# Side-chain swaps in a nanobody against a tail specific protease domain-containing protein

The target is a tail specific protease domain-containing protein from Mesobacillus boroniphilus.

Target sequence: MAAVLRGYIGCKVIIGTECAGKAKKVNGRISFVGTDFVELVIHENNKVSQNHSKKKYRMIPFDTINWFEMDEGNNA

Starting nanobody, numbered sequentially along the chain: QVQLVESGGGLVQAGDSLRLSCAASGRTSSNDPTGWFRQALGKEREFVAVIIGGSGVTYYTDSVKGRFTISRDNAKNTVYLQMNSLKPEDTAVYYCARNRRVSVREIGRPEGYDYWGQGTQVTVSS

Computed backbone of the complex, before any changes:
Amino acid sequence: MAAVLRGYIGCKVIIGTECAGKAKKVNGRISFVGTDFVELVIHENNKVSQNHSKKKYRMIPFDTINWFEMDEGNNA
Amino acid sequence: QVQLVESGGGLVQAGDSLRLSCAASGRTSSNDPTGWFRQALGKEREFVAVIIGGSGVTYYTDSVKGRFTISRDNAKNTVYLQMNSLKPEDTAVYYCARNRRVSVREIGRPEGYDYWGQGTQVTVSS
């Protein structure tokens, strides 16, 4: 899993996860791949008008990932 | 819609080489997992090899490691399987398979792939 996800570092992806038996999707740019988790950068839609973007990070354990794919609209 | 067309199969002698091609058309991405499965007479379809993502991470079934190489040409939207040192037990119909997603627990299973080619026969005589 880690080796596959490392090939997507810097790419925008959609990750299908499962939480409490419910399927969820997480969109973000892969910033780091650990041994048992992946880190996504998620940009806020409601940024304050400033010269700097505010970044949010989300850690997704590999055990919760069912699938992932490229977010086609953002990597061209 | 994605269409996959295999080519390059044939009848060869043990120890020979063949290169299979899988040309993809329609809505595809070079990052989509693309792989090869094979089905020998009277057996279930089994995983052979897959190439995944922009970096081209590859996986192989143990019986072909060191003999087969999966590769791709993104400009031609084509995936290849170079088969060296062929053995009679490699005789099978070889299928190209592709998915839009990396299905984490299904990469080595037919269920992980939505699109399939028609298959190309490889026969290896002793």

All structures and outcomes below are computed predictions, plausible but unverified by measurement.

## 1. Arg101 to Asn

Per the model, swapping the binder's Arg101 to Asn probably impairs recognition of the target. This CDR3 arginine rests against the target's Trp67 and Glu69 and forms a salt bridge with the latter, despite lying near the positive Lys25. The mutant cannot be placed on the target with confidence. A short, neutral asparagine presumably replaces neither the reach nor the charge, and the starting design remains the running best.

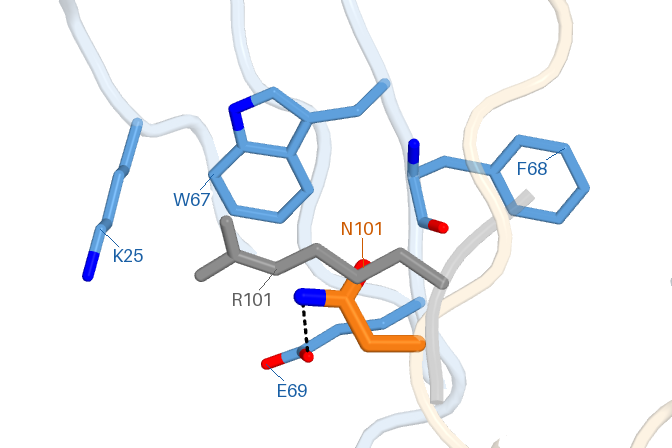
Arg101 to Asn, with the old side chain in gray, the new one in orange and the target's Lys25, Trp67, Phe68 and Glu69 in blue. Throughout, dashed lines are the polar contacts of just the one model drawn; only those that persist from model to model count as bonds in the text.

## 2. Asn31 to Ala

With Asn31 to Ala in CDR1, predicted binding is about the same as for the running best. Asparagine leans on the target's Met70, whereas alanine leans on Tyr8, and both make a backbone hydrogen bond to Tyr8. One small contact seems simply to replace another, and Asn31 stays.

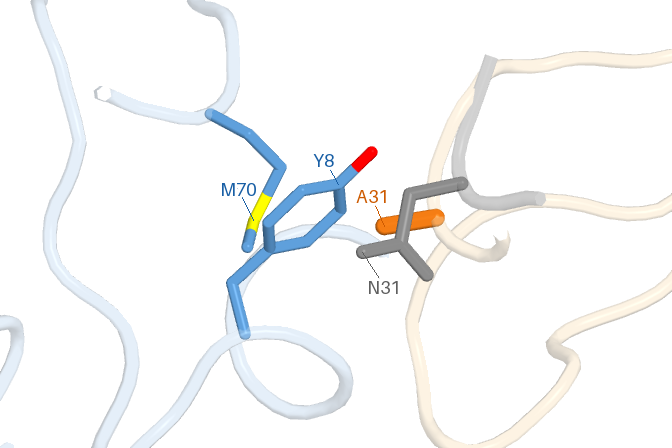
Asn31 to Ala, beside the target's Tyr8 and Met70.

## 3. Arg100 to Lys

The modelled interface for Arg100 to Lys, in CDR3, is likely on a par with that of the running best. Arginine only grazes the target's Glu69, while lysine settles against it. Elsewhere, the binder's Arg105 loses its hydrogen bond to the backbone of the target's Asp63. Conserving a long, positive side chain may explain the tolerance, and the swap is not carried forward.

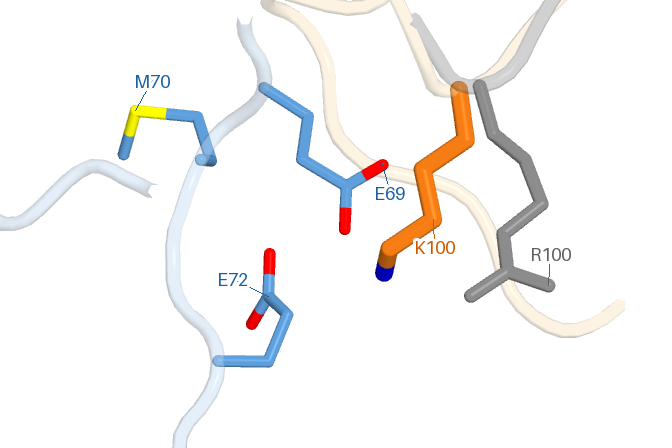
Arg100 to Lys, near the target's Glu69, Met70 and Glu72.

## 4. Arg105 to Thr

The model suggests that Arg105 to Thr weakens recognition of the target. This CDR3 arginine hydrogen-bonds to the target's Asn66 and to the backbone of Asp63 and Ile65, whereas the mutant has no reliable bound position. Threonine is probably too short to span these partners, and its single hydroxyl is a poor substitute for the several donors of a guanidinium group. Arg105 is retained.

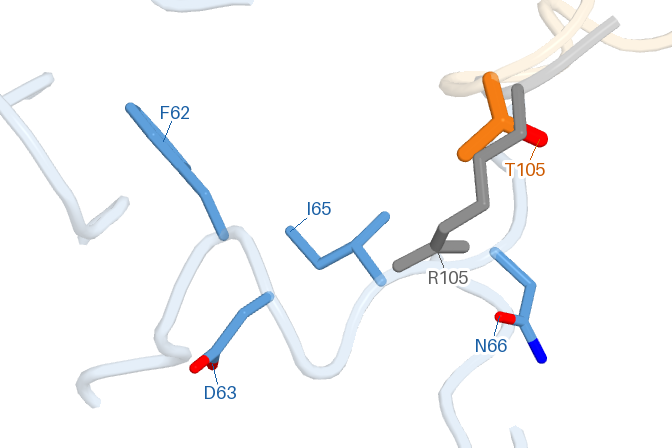
Arg105 to Thr, with the target's Phe62, Asp63, Ile65 and Asn66.

## 5. Val102 to Met

With Val102 to Met in place, binding is expected to be weaker than for the running best. The CDR3 valine pairs its backbone with that of Phe68, in a target strand, and also lies against that residue. With methionine, the model finds no convincing arrangement of the complex. Valine is compact and its β-branching favors an extended backbone, so a longer, unbranched chain may fit less well. The valine stays.

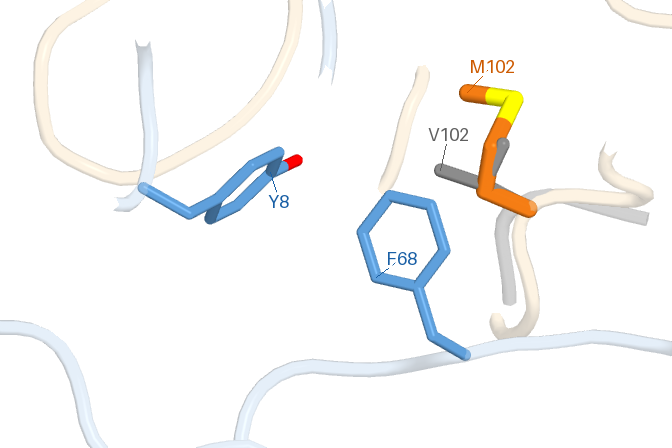
Val102 to Met, beside the target's Tyr8 and Phe68.

## 6. Ser55 to Gly

The predicted interface for Ser55 to Gly, in CDR2, is likely better than that of the running best. Either residue only brushes Gly7 of the target's helix. Elsewhere, the binder's Val57 gains contact with the target's Ala3, Asn31 shifts from the target's Met70 to Tyr8, and Arg105 releases the target's Asp63 backbone. Glycine's small size and backbone freedom may let the loop sit more comfortably against the helix. This mutant becomes the running best.

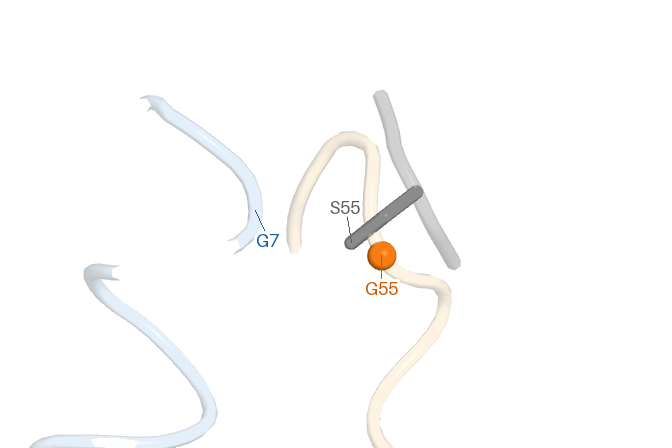
Ser55 to Gly, opposite the target's Gly7.

## 7. Ser103 to Asn

According to the model, Ser103 to Asn probably enhances recognition of the target. The position lies in CDR3 between Val102 and Val104, whose backbones bond to the target's Phe68 and Asn66, respectively. Serine and asparagine alike make only glancing contact with the target's Asn66 and Trp67, so the contacts do not explain the gain. Asn103 joins Gly55 in the running best.

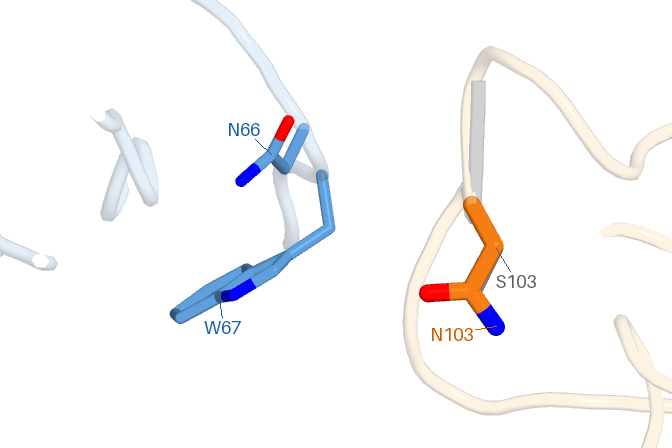
Ser103 to Asn, alongside the target's Asn66 and Trp67.

## 8. Asn99 to Ser

With Asn99 to Ser in CDR3, computed binding is much the same as for the running best. Neither side chain touches the target consistently, so exchanging one small polar residue for another plausibly matters little. Asn99 is kept.

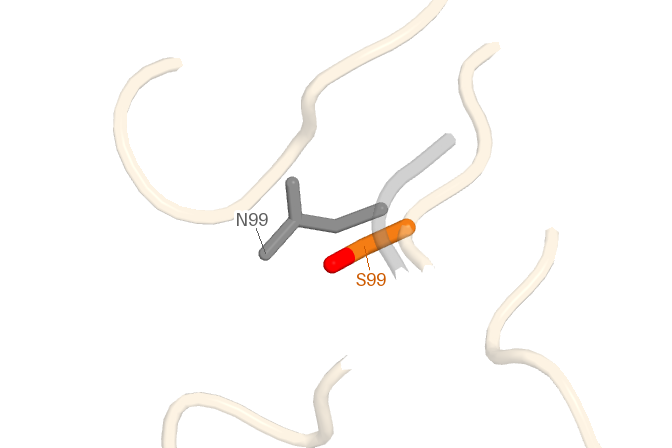
Asn99 to Ser, with no target residue close enough to be drawn.

## 9. Glu106 to Lys

The modelled interface for Glu106 to Lys is likely equal to that of the running best. Although it follows Arg105 in CDR3, this position has no lasting contact with the target before or after the swap. That may be why even a charge reversal is tolerated. Glu106 remains.

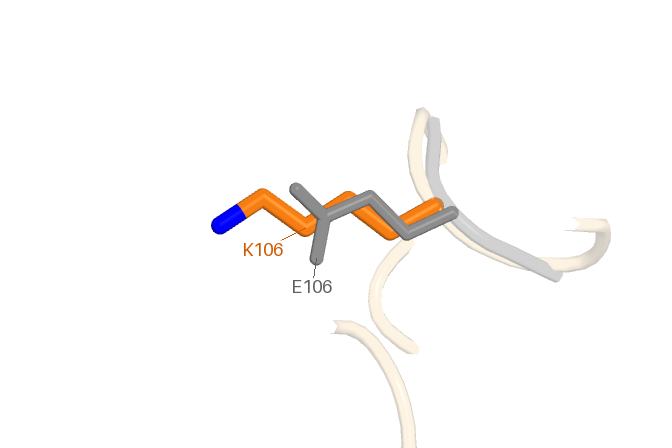
Glu106 to Lys, with no target residue near enough to appear.

## 10. Ile52 to Met

Per the model, Ile52 to Met probably leaves recognition of the target intact. The CDR2 isoleucine rests on Val4 of the target's helix, and methionine reaches both Val4 and Tyr8. The binder's Gly53 takes over from Asn31 in making a backbone hydrogen bond to Tyr8, while its Val57 loses the target's Ala3 and Val4. The nonpolar contacts appear to be redistributed without net benefit, and Ile52 stays.

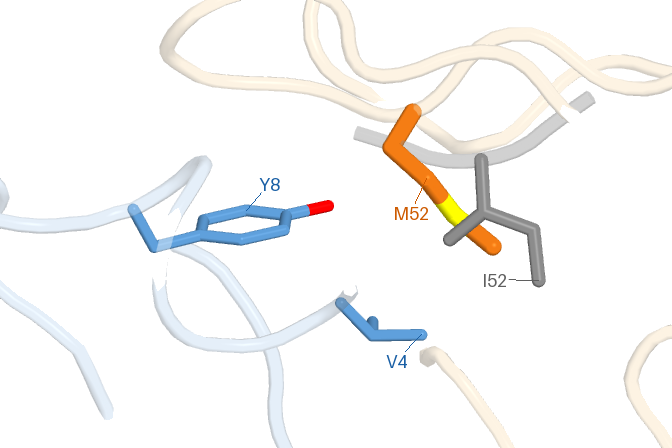
Ile52 to Met, against the target's Val4 and Tyr8.

## 11. Gly55 to Ser

With Gly55 to Ser in place, predicted binding is weaker than for the running best. The swap restores the original CDR2 residue, now in the presence of Asn103. Both residues just skim the target's Gly7, so the contacts offer no clear cause, but the result agrees with mutant 6 and may again reflect a need for room or flexibility. Gly55 is retained.

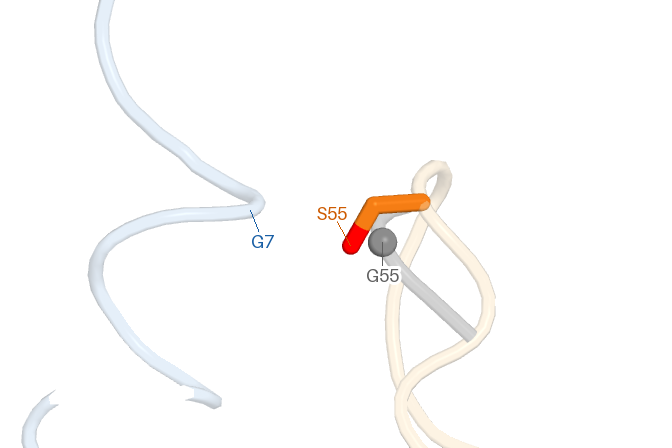
Gly55 to Ser, facing the target's Gly7.

## 12. Val102 to Leu

The computed interface for Val102 to Leu is likely worse than that of the running best. Leucine preserves both the backbone bond and the packing with the target's Phe68. However, the binder's Asn31 loses its hydrogen bond to the target's Tyr8, and Ile52 loses contact with the target's Val4. Taken with the methionine mutant, this suggests that a larger side chain here disturbs the wider fit, even when it is hydrophobic. Val102 is kept.

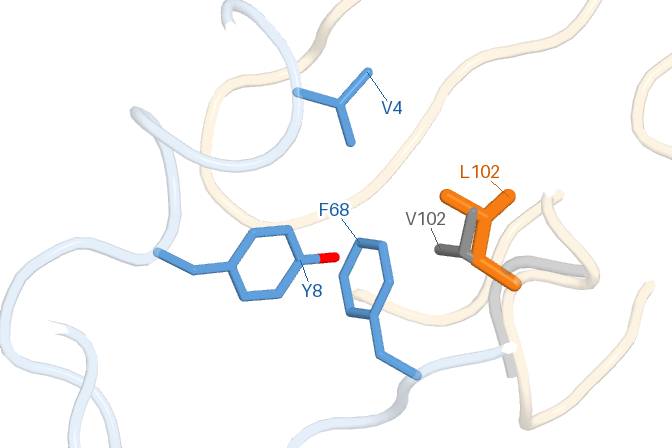
Val102 to Leu, with the target's Val4, Tyr8 and Phe68.

## 13. Asn103 to Pro

In the model, Asn103 to Pro probably impairs recognition severely. Proline still grazes the target's Asn66 but no longer Trp67. The binder's Val104 picks up Trp67 and Arg105 regains the target's Asp63 backbone, while Asn31 loses its bond to the target's Tyr8 and Val57 leaves the target's Ala3. Proline restricts backbone geometry and lacks an amide hydrogen, so it may strain the segment that pairs with the target's strand. Asn103 stays.

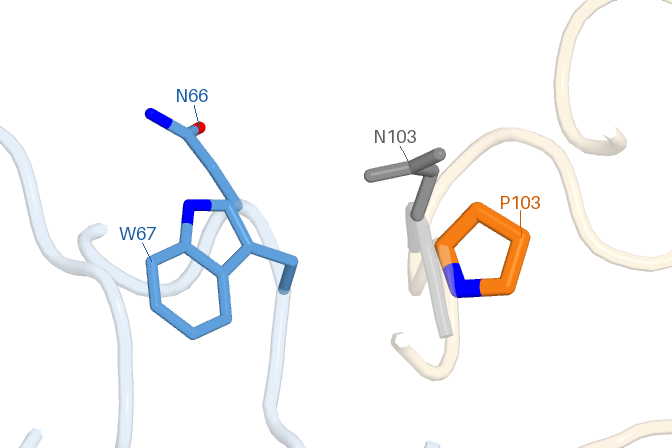
Asn103 to Pro, next to the target's Asn66 and Trp67.

## 14. Asn103 to Asp

With Asn103 to Asp in place, binding is predicted to be far weaker than for the running best. Asparagine lightly touches the target's Asn66 and Trp67, but the aspartate mutant cannot be positioned with any certainty. Since the two residues are nearly the same shape, negative charge is the likely culprit, perhaps because this stretch of the target already carries Asp63 and Glu69. The swap is discarded.

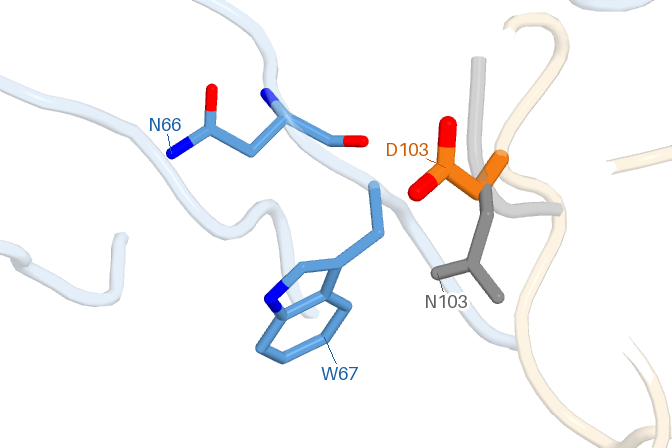
Asn103 to Asp, by the target's Asn66 and Trp67.

## 15. Ile52 to Leu

The predicted interface for Ile52 to Leu is likely comparable to that of the running best. Leucine trades isoleucine's contact with the target's Val4 for one with Tyr8. As with methionine, the backbone hydrogen bond to Tyr8 passes from the binder's Asn31 to Gly53, and Val57 loses the target's Ala3 and Val4. This part of the helix seems to accept several hydrophobic shapes. Ile52 remains in the running best.

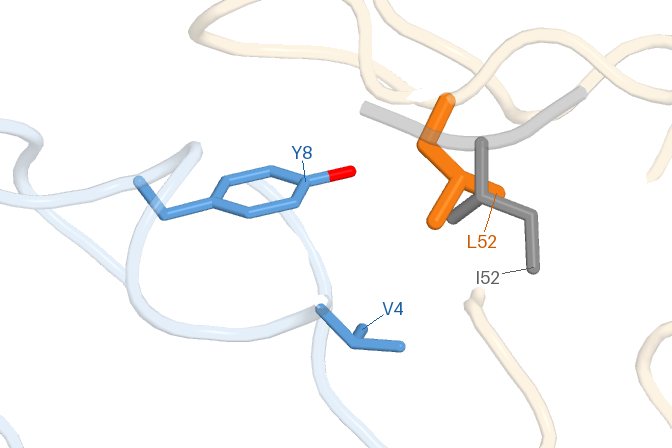
Ile52 to Leu, beside the target's Val4 and Tyr8.

## 16. Ile52 to Glu

Per the model, Ile52 to Glu probably does great harm to recognition of the target. Where isoleucine lies against the target's Val4, glutamate yields no dependable model of the complex. Pressing a carboxylate against a nonpolar surface costs it its hydration, which would explain why methionine and leucine are tolerated here and glutamate is not. The isoleucine is kept.

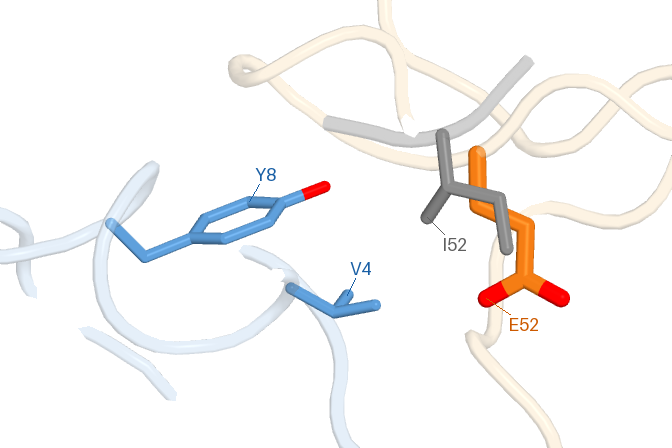
Ile52 to Glu, near the target's Val4 and Tyr8.

## 17. Pro33 to Ile

With Pro33 to Ile in CDR1, predicted binding is stronger than for the running best. Neither residue makes steady contact with the target, and the binder even loses the Asn31 bond to the target's Tyr8 and the Val57 contact with the target's Ala3. The contacts therefore do not account for the gain, though an indirect effect on loop shape is possible. This mutant becomes the running best.

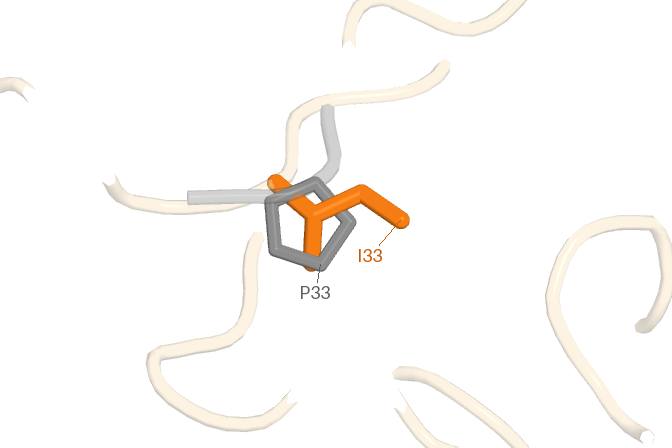
Pro33 to Ile, with no target residue close enough to be shown.

## The best design and what the target favors

The best design overall carries Ser55 to Gly, Ser103 to Asn and Pro33 to Ile. It is predicted to be far better than the starting nanobody, although the model is only moderately confident of its interface.

Final sequence: QVQLVESGGGLVQAGDSLRLSCAASGRTSSNDITGWFRQALGKEREFVAVIIGGGGVTYYTDSVKGRFTISRDNAKNTVYLQMNSLKPEDTAVYYCARNRRVNVREIGRPEGYDYWGQGTQVTVSS

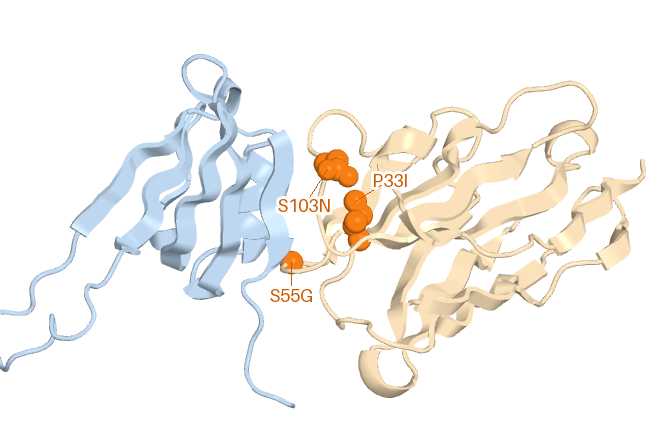
The whole final complex, with the target in pale blue, the binder in pale orange and the side chains that differ from the start as orange spheres.

The predictions favor a CDR3 that runs along the target's strand from Asn66 to Glu69. The binder's Val102 and Val104 supply backbone hydrogen bonds to Phe68 and Asn66, and Val104, which was never swapped, also nestles against the target's Met1, Ile65 and Phe68. Position 102 does best with compact valine. Long, positive arginines flank this segment, with Arg101 engaging the target's Trp67 and Glu69, and Arg105 bonding to its Asn66 and Ile65 backbone. At position 103, neutral asparagine is preferred.

On the target's helix, the predictions favor nonpolar cover around Val4, provided by the binder's Ile52, Val57 and Tyr59, with methionine or leucine also acceptable at 52. Glycine is preferred at 55, and in the final design it forms a backbone hydrogen bond with the target's Gly7. Isoleucine at 33 is favored without steady target contact, while positions 31, 99, 100 and 106 tolerate the single swap tried at each.

The predictions argue against short, neutral replacements for Arg101 or Arg105, larger side chains at 102, proline or negative charge at 103, a return to serine at 55, and an acidic residue at 52.